Mutations in a minibinder against guanylate kinase

The starting design was a helical minibinder of 80 residues, modelled with its second helix lying against guanylate kinase from Eubacteriales and its first and fourth helices also making contact. Every structure described here, like every gain, loss or neutral effect, was a computational estimate rather than a measurement.

Target sequence: MGKIFCLMGKSSSGKDTIFKEINDDKDLDLKPIVSYTTRPKRINETNGVEYFFINTDELNKFEKENKVIEKRVYHTVHGDWFYGTINDGQIDLNKNNYLLITTLEAYKNLRDYFGDDKVCPFYIDIEDGIRLERALERERKQDKPNYDELCRRFIADNKDFSDENLSTLGINKFYINENLENCINDIKKDILKLIQ

Starting design: MRRRGRLSESEARRRLERVLEQAERELRRYDPGNPYYIQAVLADALDEIFRELGGRVDEFSDDELVEMMRRAYRRALRQQ

Folding the sequences together gives this model.
């Protein structure tokens, strides 16, 4: 039976690099999940790549069928824009395993929809001083550094991924990214156990 | 009555759409967990800038237009 693997972590934790390494591993054969939106497609976007672009009638049908896993709605001058994950056949846990980066809220919604045994959390952690040093080094190399925004994001991430929030969602195992290769190998090993 | 810039309305909108994509990439560096809100706020900002400037967007650099959109995003965050 297939699984959905959710990578999570604060900014500058290395989660994007780890995602890429795991996603590129052909032995794991992990599939993406493409989000849905009602915002208009841009000229340079392709339906099914960045998003599946639907209208309000299509969204209403999915909601009535209880296929909307999670959603967020934003009010714009162009009307309400939905973004979300829909169980539309792209997610087939009889056949495939999936990998995505999530927020804690998205992980919770996926878990509640598919069940605890199908949705597996992978929280990537690193000591705050090291994480801040990485963020600062990267920011100093930007054409237009913005240290106020770096600090604001650092503080916001600590609230979003607080120990209380992680504990409330039952996330007890942390993958420590002080050595990137070891962290990747630990995550891959645990994914292989769960696939098997 | 304000003088119009050198760009047609369609040219001005296409330029603002490119500027929006640049602004979105920059904002996602600082708020990577909130891409949908960024998209929604920047769409409103594009329309406001287009209403105010029209063809006169040609009088501004890409950096200046990106900063207008970034300011709109910061204002939206403060008002939540």
């Amino acid at each position: 039976m297939g699984k959905i693997f959710c990578l999570m972590g604060k900014s500058s934790s290395g989660k994007d690099t780890i995602f890429k390494e795991i996603n590129d591993d052909k032995d794991l054969d992990l599939k993406p999940i493409v989000s849905y939106t009602t915002r208009p497609k841009r000229i340079n976007e392709t339906n099914g790549v960045e998003y599946f672009f639907i209208n309000t009638d299509e969204l209403n049908k999915f909601e009535k069928e209880n296929k909307v896993i999670e959603k967020r709605v934003y009010h714009t001058v162009h009307g309400d824009w939905f973004y979300g994950t829909i169980n539309d056949g792209q997610i087939d846990l009889n056949k495939n395993n999936y990998l995505l980066i999530t927020t804690l809220e998205a992980y919770k919604n996926l878990r509640d929809y598919f069940g605890d045994d199908k949705v597996c959390p992978f929280y990537i952690d690193i000591e705050d001083g090291i994480r801040l040093e990485r963020a600062l080094e990267r920011e100093r190399k930007q054409d237009k550094p913005n240290y106020d925004e770096l600090c604001r994001r650092f503080i916001a991430d600590n609230k979003d991924f607080s120990d209380e929030n992680l504990s409330t969602l039952g996330i007890n195992k942390f993958y420590i990214n002080e050595n990137l290769e070891n962290c990747i190998n630990d995550i891959k090993k645990d994914i292989l156990k769960l696939i098997q | 009555m304000r003088r119009r810039g050198r760009l047609s309305e369609s040219e001005a909108r296409r330029r603002l759409e490119r500027v929006l994509e640049q602004a979105e990439r920059e904002l996602r560096r600082y708020d990577p967990g909130n891409p949908y809100y960024i998209q929604a706020v920047l769409a409103d900002a594009l329309d406001e800038i287009f209403r105010e400037l029209g063809g006169r967007v040609d009088e501004f650099s890409d950096d200046e237009l990106v900063e207008m959109m970034r300011r709109a995003y910061r204002r939206a965050l403060r008002q939540q």

Along binder helix 2, Y36 and Q39 sat among the target's tyrosines, Y37, A40 and A43 lay against target Y74 or W81, and D44 and D47 met the target loop from T76 to H78. Helix 1 reached target N44 and R42 through E21 and E24, and the region around target E139 through R29 and Y30. From helix 4, D63 paired with target K144.

1. The first mutation was R to Q at position 29, in helix 1, where the arginine formed a salt bridge with target E139 and rested against Q142. The thing to know about this mutation is that it weakened the predicted interaction, so the starting design remained the current lead. The glutamine could not be placed reliably, but losing the positive charge opposite E139 was a plausible cause.

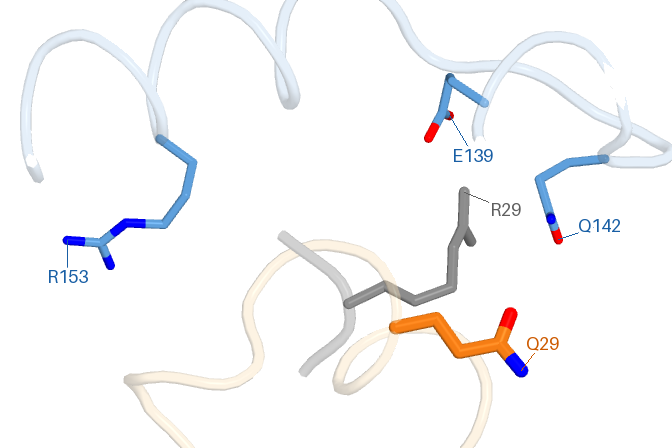
R to Q at position 29, with the old side chain in gray, the new one in orange, and target E139, Q142 and R153 in blue. The close-ups each come from a single predicted structure, whose polar contacts are dashed; the text goes by what most predictions agree on, which may be fewer bonds.

2. P to A at position 32 changed a proline in the loop between helices 1 and 2 that only grazed target R153. In summary, it was a neutral change in the predictions, and it was not kept. The alanine made no consistent contact with the target, and the proline ring appeared to contribute little at this stage.

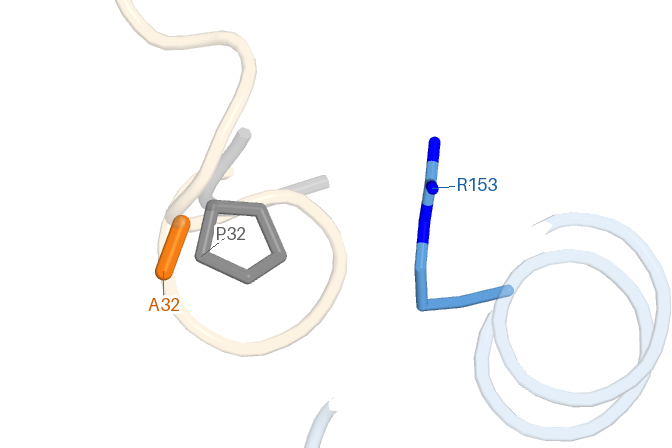
P to A at position 32, shown with target R153.

3. Y to I at position 36 replaced a helix 2 tyrosine that hydrogen bonded to target S35 and nestled against Y51, R72, Y74 and Y83. In this mutant, predicted binding was diminished, and the current lead stood. No dependable pose emerged, though a shorter, branched side chain with no hydroxyl would probably struggle to replace both the ring's packing and its hydrogen bond.

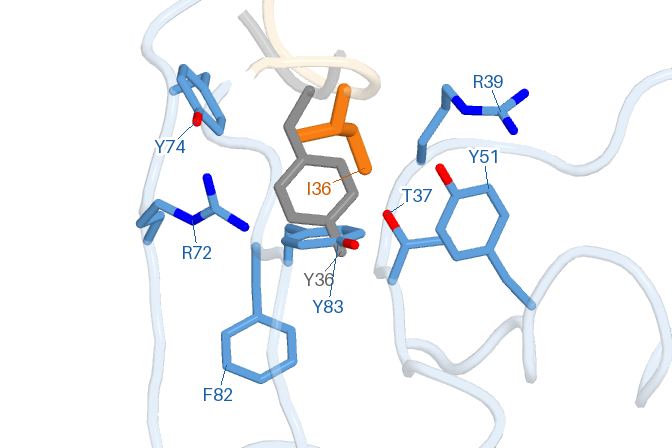
Y to I at position 36, with target residues including Y51, R72, Y74 and Y83.

4. Y to H at position 37 altered the next residue in helix 2, whose ring leaned on target Y74. The thing to know here is that the modelled interaction was left about the same, and the tyrosine stayed. Histidine also lay against Y74, suggesting that a smaller ring could do the same job.

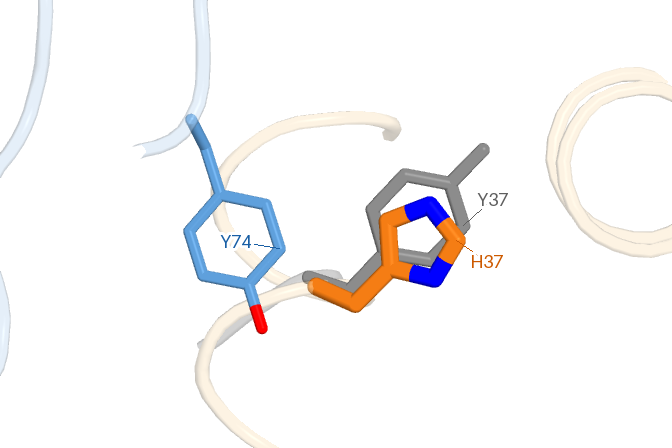
Y to H at position 37, beside target Y74.

5. Y to F at position 37 removed just the hydroxyl from that same tyrosine against target Y74. The computed result amounted to a neutral change, and the current lead was retained. Phenylalanine kept the contact, so the hydroxyl seemed dispensable, with all three aromatic side chains serving about equally.

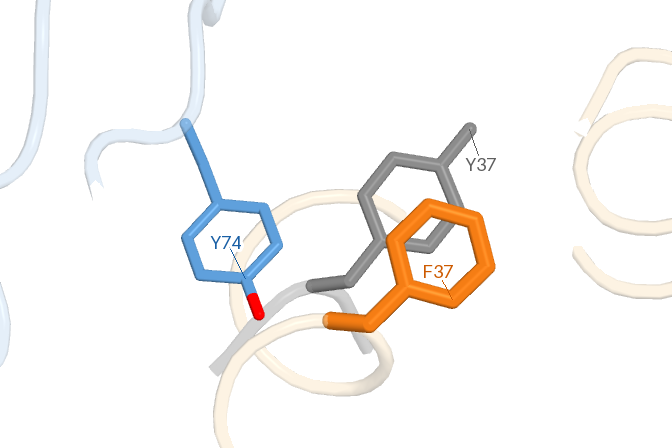
Y to F at position 37, beside target Y74.

6. A to W at position 40 put the largest side chain where a helix 2 alanine sat against target Y74. The mutant's predicted binding was greatly diminished, and it was set aside. The tryptophan's placement was uncertain. Most likely the helix ran too close to the target here to accommodate an indole ring.

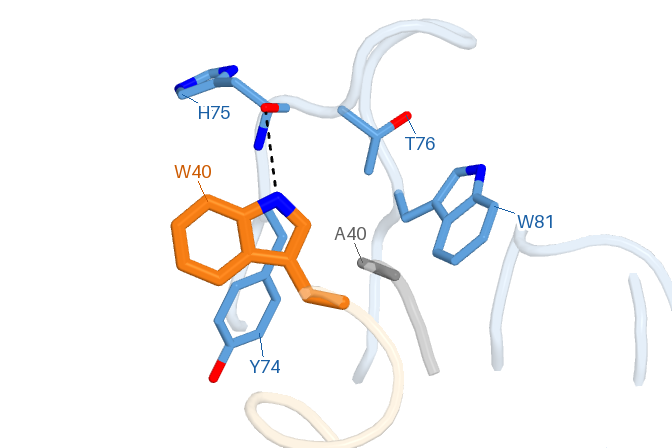
A to W at position 40, with target Y74, H75, T76 and W81.

7. D to H at position 44 replaced a helix 2 aspartate that lay against target T76 and V77 and hydrogen bonded to the V77 backbone. The main point is that this sharply weakened the predicted interaction, so the aspartate stayed. There was no trustworthy pose to inspect, but a compact carboxylate is a good acceptor for a backbone amide, and the bulkier histidine may have been unable to match its geometry.

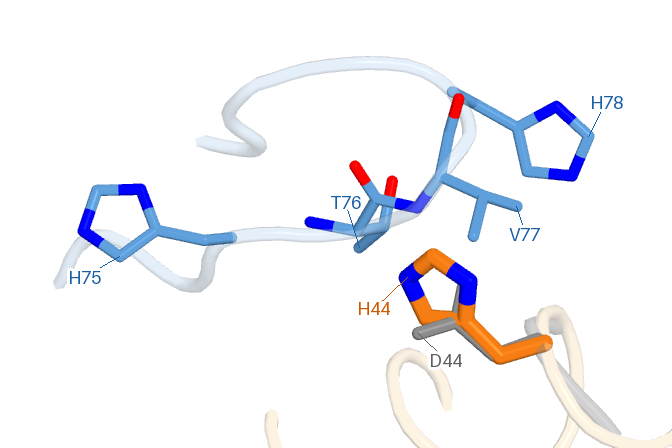
D to H at position 44, laid onto the earlier design's pose, with target H75, T76, V77 and H78.

8. Q to E at position 39 changed a helix 2 glutamine that hydrogen bonded to target R39, Y51 and Y83 and rested on Y83. In summary, this was a predicted improvement, and it became the current lead. The glutamate formed a salt bridge with target R39, kept the hydrogen bonds to Y51 and Y83, and packed against both rings. The gain probably came from adding a complementary charge with almost no change in shape.

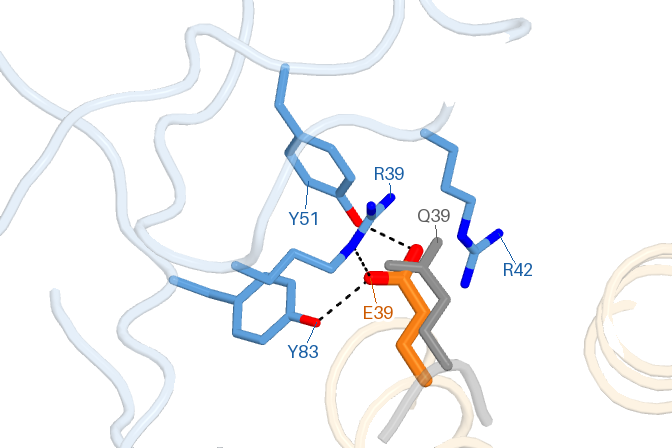
Q to E at position 39, with target R39, R42, Y51 and Y83.

9. R to E at position 70 reversed the charge of a helix 4 residue that only brushed target N146 and E149. For this mutant, computed binding was severely diminished, and the arginine was retained. The glutamate could not be located with confidence, and such light contacts did not explain so large a loss. Repulsion from target E149 was one possibility, since charges act beyond touching distance.

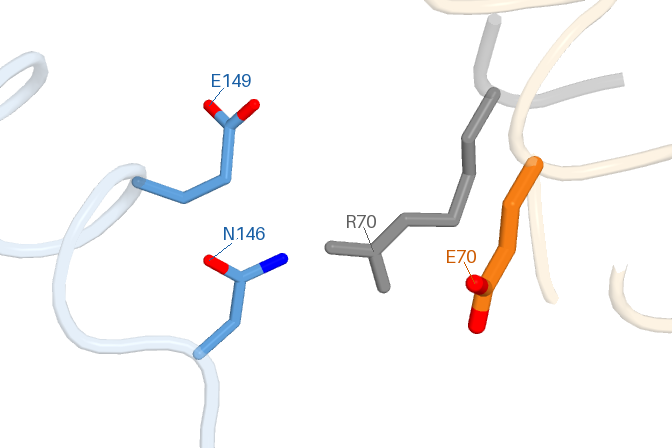
R to E at position 70, laid onto the earlier design's pose, with target N146 and E149.

10. G to N at position 33 added a side chain in the loop before helix 2, where the glycine scarcely reached target T103. The thing to know about this mutation is that it strengthened the predicted interaction, and it joined E39 in the current lead. The asparagine settled against T103, presumably filling space that glycine had left empty.

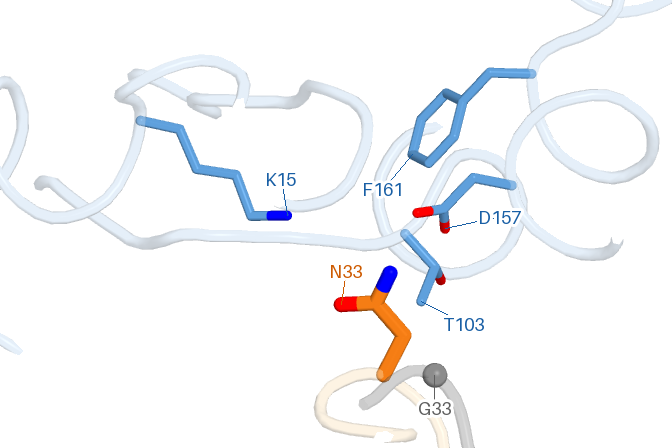
G to N at position 33, with target K15, T103, D157 and F161.

11. L to R at position 77 replaced a helix 4 leucine in marginal contact with target R152. The computed result was an improvement, and it was carried forward with E39 and N33. The arginine formed a salt bridge with target E149 and lay against R152, the bridge apparently outweighing the closeness of like charges. Elsewhere, binder E21 regained the hydrogen bond to target N44 seen at the start, while binder R29 hydrogen bonded to target Q142 and came near the similarly charged R138, so the benefit may not have been wholly local.

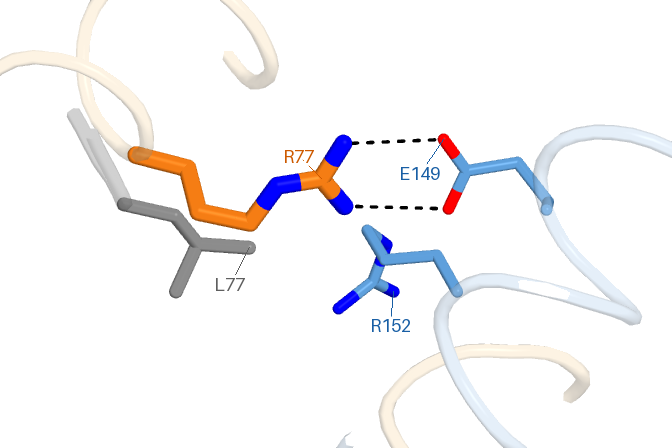
L to R at position 77, with target E149 and R152.

12. Y to Q at position 36 exchanged the tyrosine that bonded to target S35 and packed among Y51, R72, Y74 and Y83 for a flexible amide. The mutant showed diminished binding in the predictions and was not kept. Glutamine hydrogen bonded to target R72, but of the original packing only that with Y83 survived. Binder Y30 lost its backbone hydrogen bond with target R152, binder D31 lost its salt bridge to the same arginine, and binder R77 came near the positive target R153. The new bond seemed too little to make up for the ring.

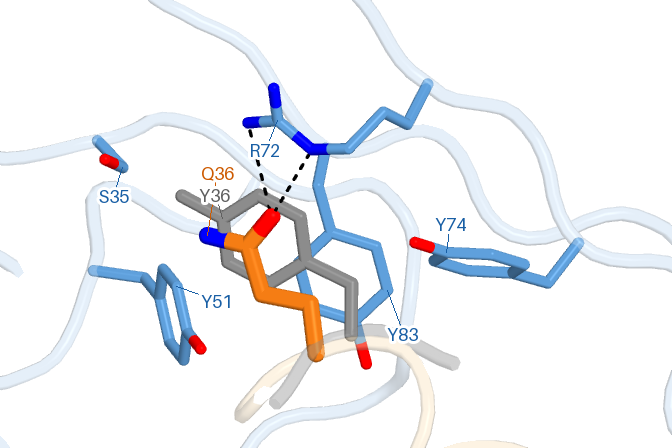
Y to Q at position 36, with target S35, Y51, R72, Y74 and Y83.

13. Y to E at position 36 put a negative charge in place of that tyrosine, again amid target S35, R72 and the surrounding rings. What matters here is that the modelled interaction weakened, leaving the current lead unchanged. Glutamate made a salt bridge with target R72 and lay against Y74 and Y83, but gave up S35 and Y51. Binder N33 gained a hydrogen bond to target K15, while those from binder E21 to target N44 and binder Y30 to target R152 disappeared. Taken with isoleucine and glutamine, this suggested that the site suited tyrosine's combination of a broad ring and a hydroxyl.

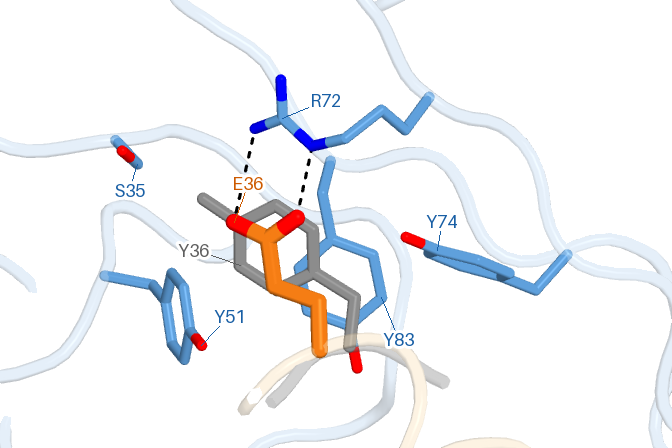
Y to E at position 36, with target S35, Y51, R72, Y74 and Y83.

14. E to H at position 24 replaced the helix 1 glutamate that formed a salt bridge with target R42. In summary, it was a large predicted setback, and the glutamate stayed. The histidine's position was unresolved, but a mostly neutral side chain would likely be a poor partner for that arginine.

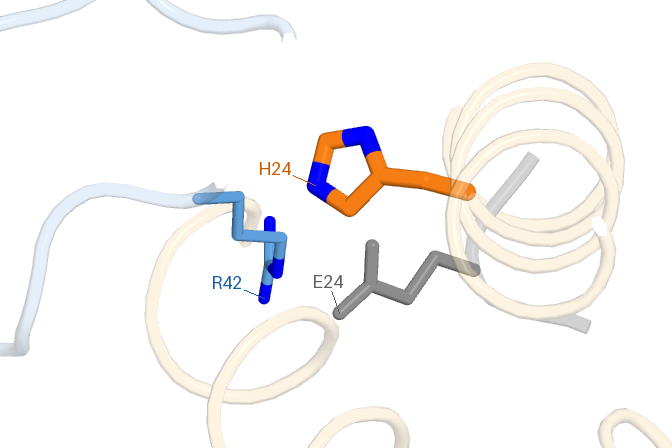
E to H at position 24, shown with target R42.

15. E to A at position 21 trimmed the helix 1 glutamate that hydrogen bonded to target N44. In this mutant, predicted binding was greatly diminished, and the current lead held. Alanine had no lasting contact with the target, and the hydrogen bonds from binder R29 to target Q142 and binder Y30 to target R152 were also lost. Binder R74 picked up a salt bridge with target E149, close to the positive R152. The N44 bond alone hardly explained the size of the effect, which may have reflected a wider shift in the interface.

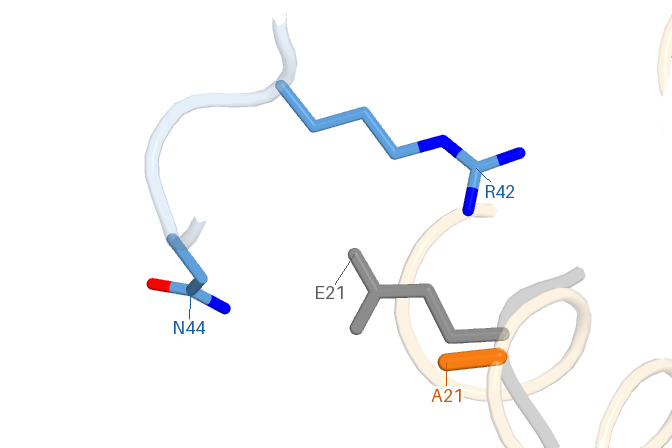
E to A at position 21, with target R42 and N44.

The best design of the series combined Q to E at position 39, G to N at position 33 and L to R at position 77. It ranked far above the start in the predictions, and its interface was modelled with confidence.

Final design: MRRRGRLSESEARRRLERVLEQAERELRRYDPNNPYYIEAVLADALDEIFRELGGRVDEFSDDELVEMMRRAYRRARRQQ

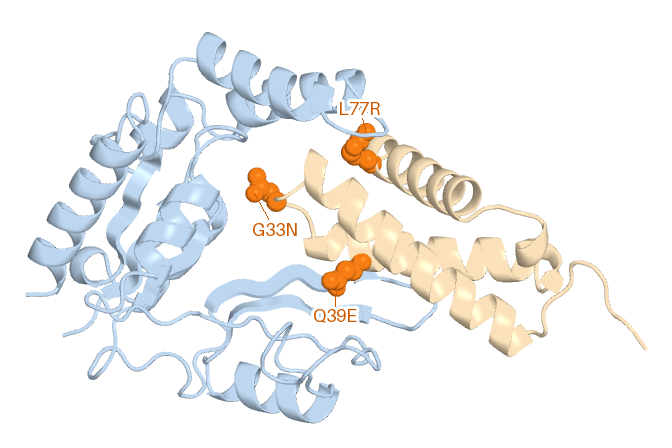
The whole final complex, with the target in pale blue, the binder in pale orange and the side chains that differ from the start as orange spheres.

Against this target, the predictions favored an interface built on binder helix 2: tyrosine at 36 among the target's rings, glutamate at 39 facing target R39, a small residue at 40, and aspartate at 44 against the backbone of target V77. Around that core they favored glutamates at 21 and 24 for target N44 and R42, asparagine at 33 against target T103, and arginines at 29, 70 and 77 toward the acidic target residues E139 and E149. Binder position 37 accepted each aromatic ring tried, and 32 tolerated alanine. The changes to avoid, by these predictions, were adding bulk at 40, trading the tyrosine at 36 for an aliphatic, amide or acidic side chain, removing the acids at 21, 24 or 44, neutralizing 29, and reversing the charge at 70.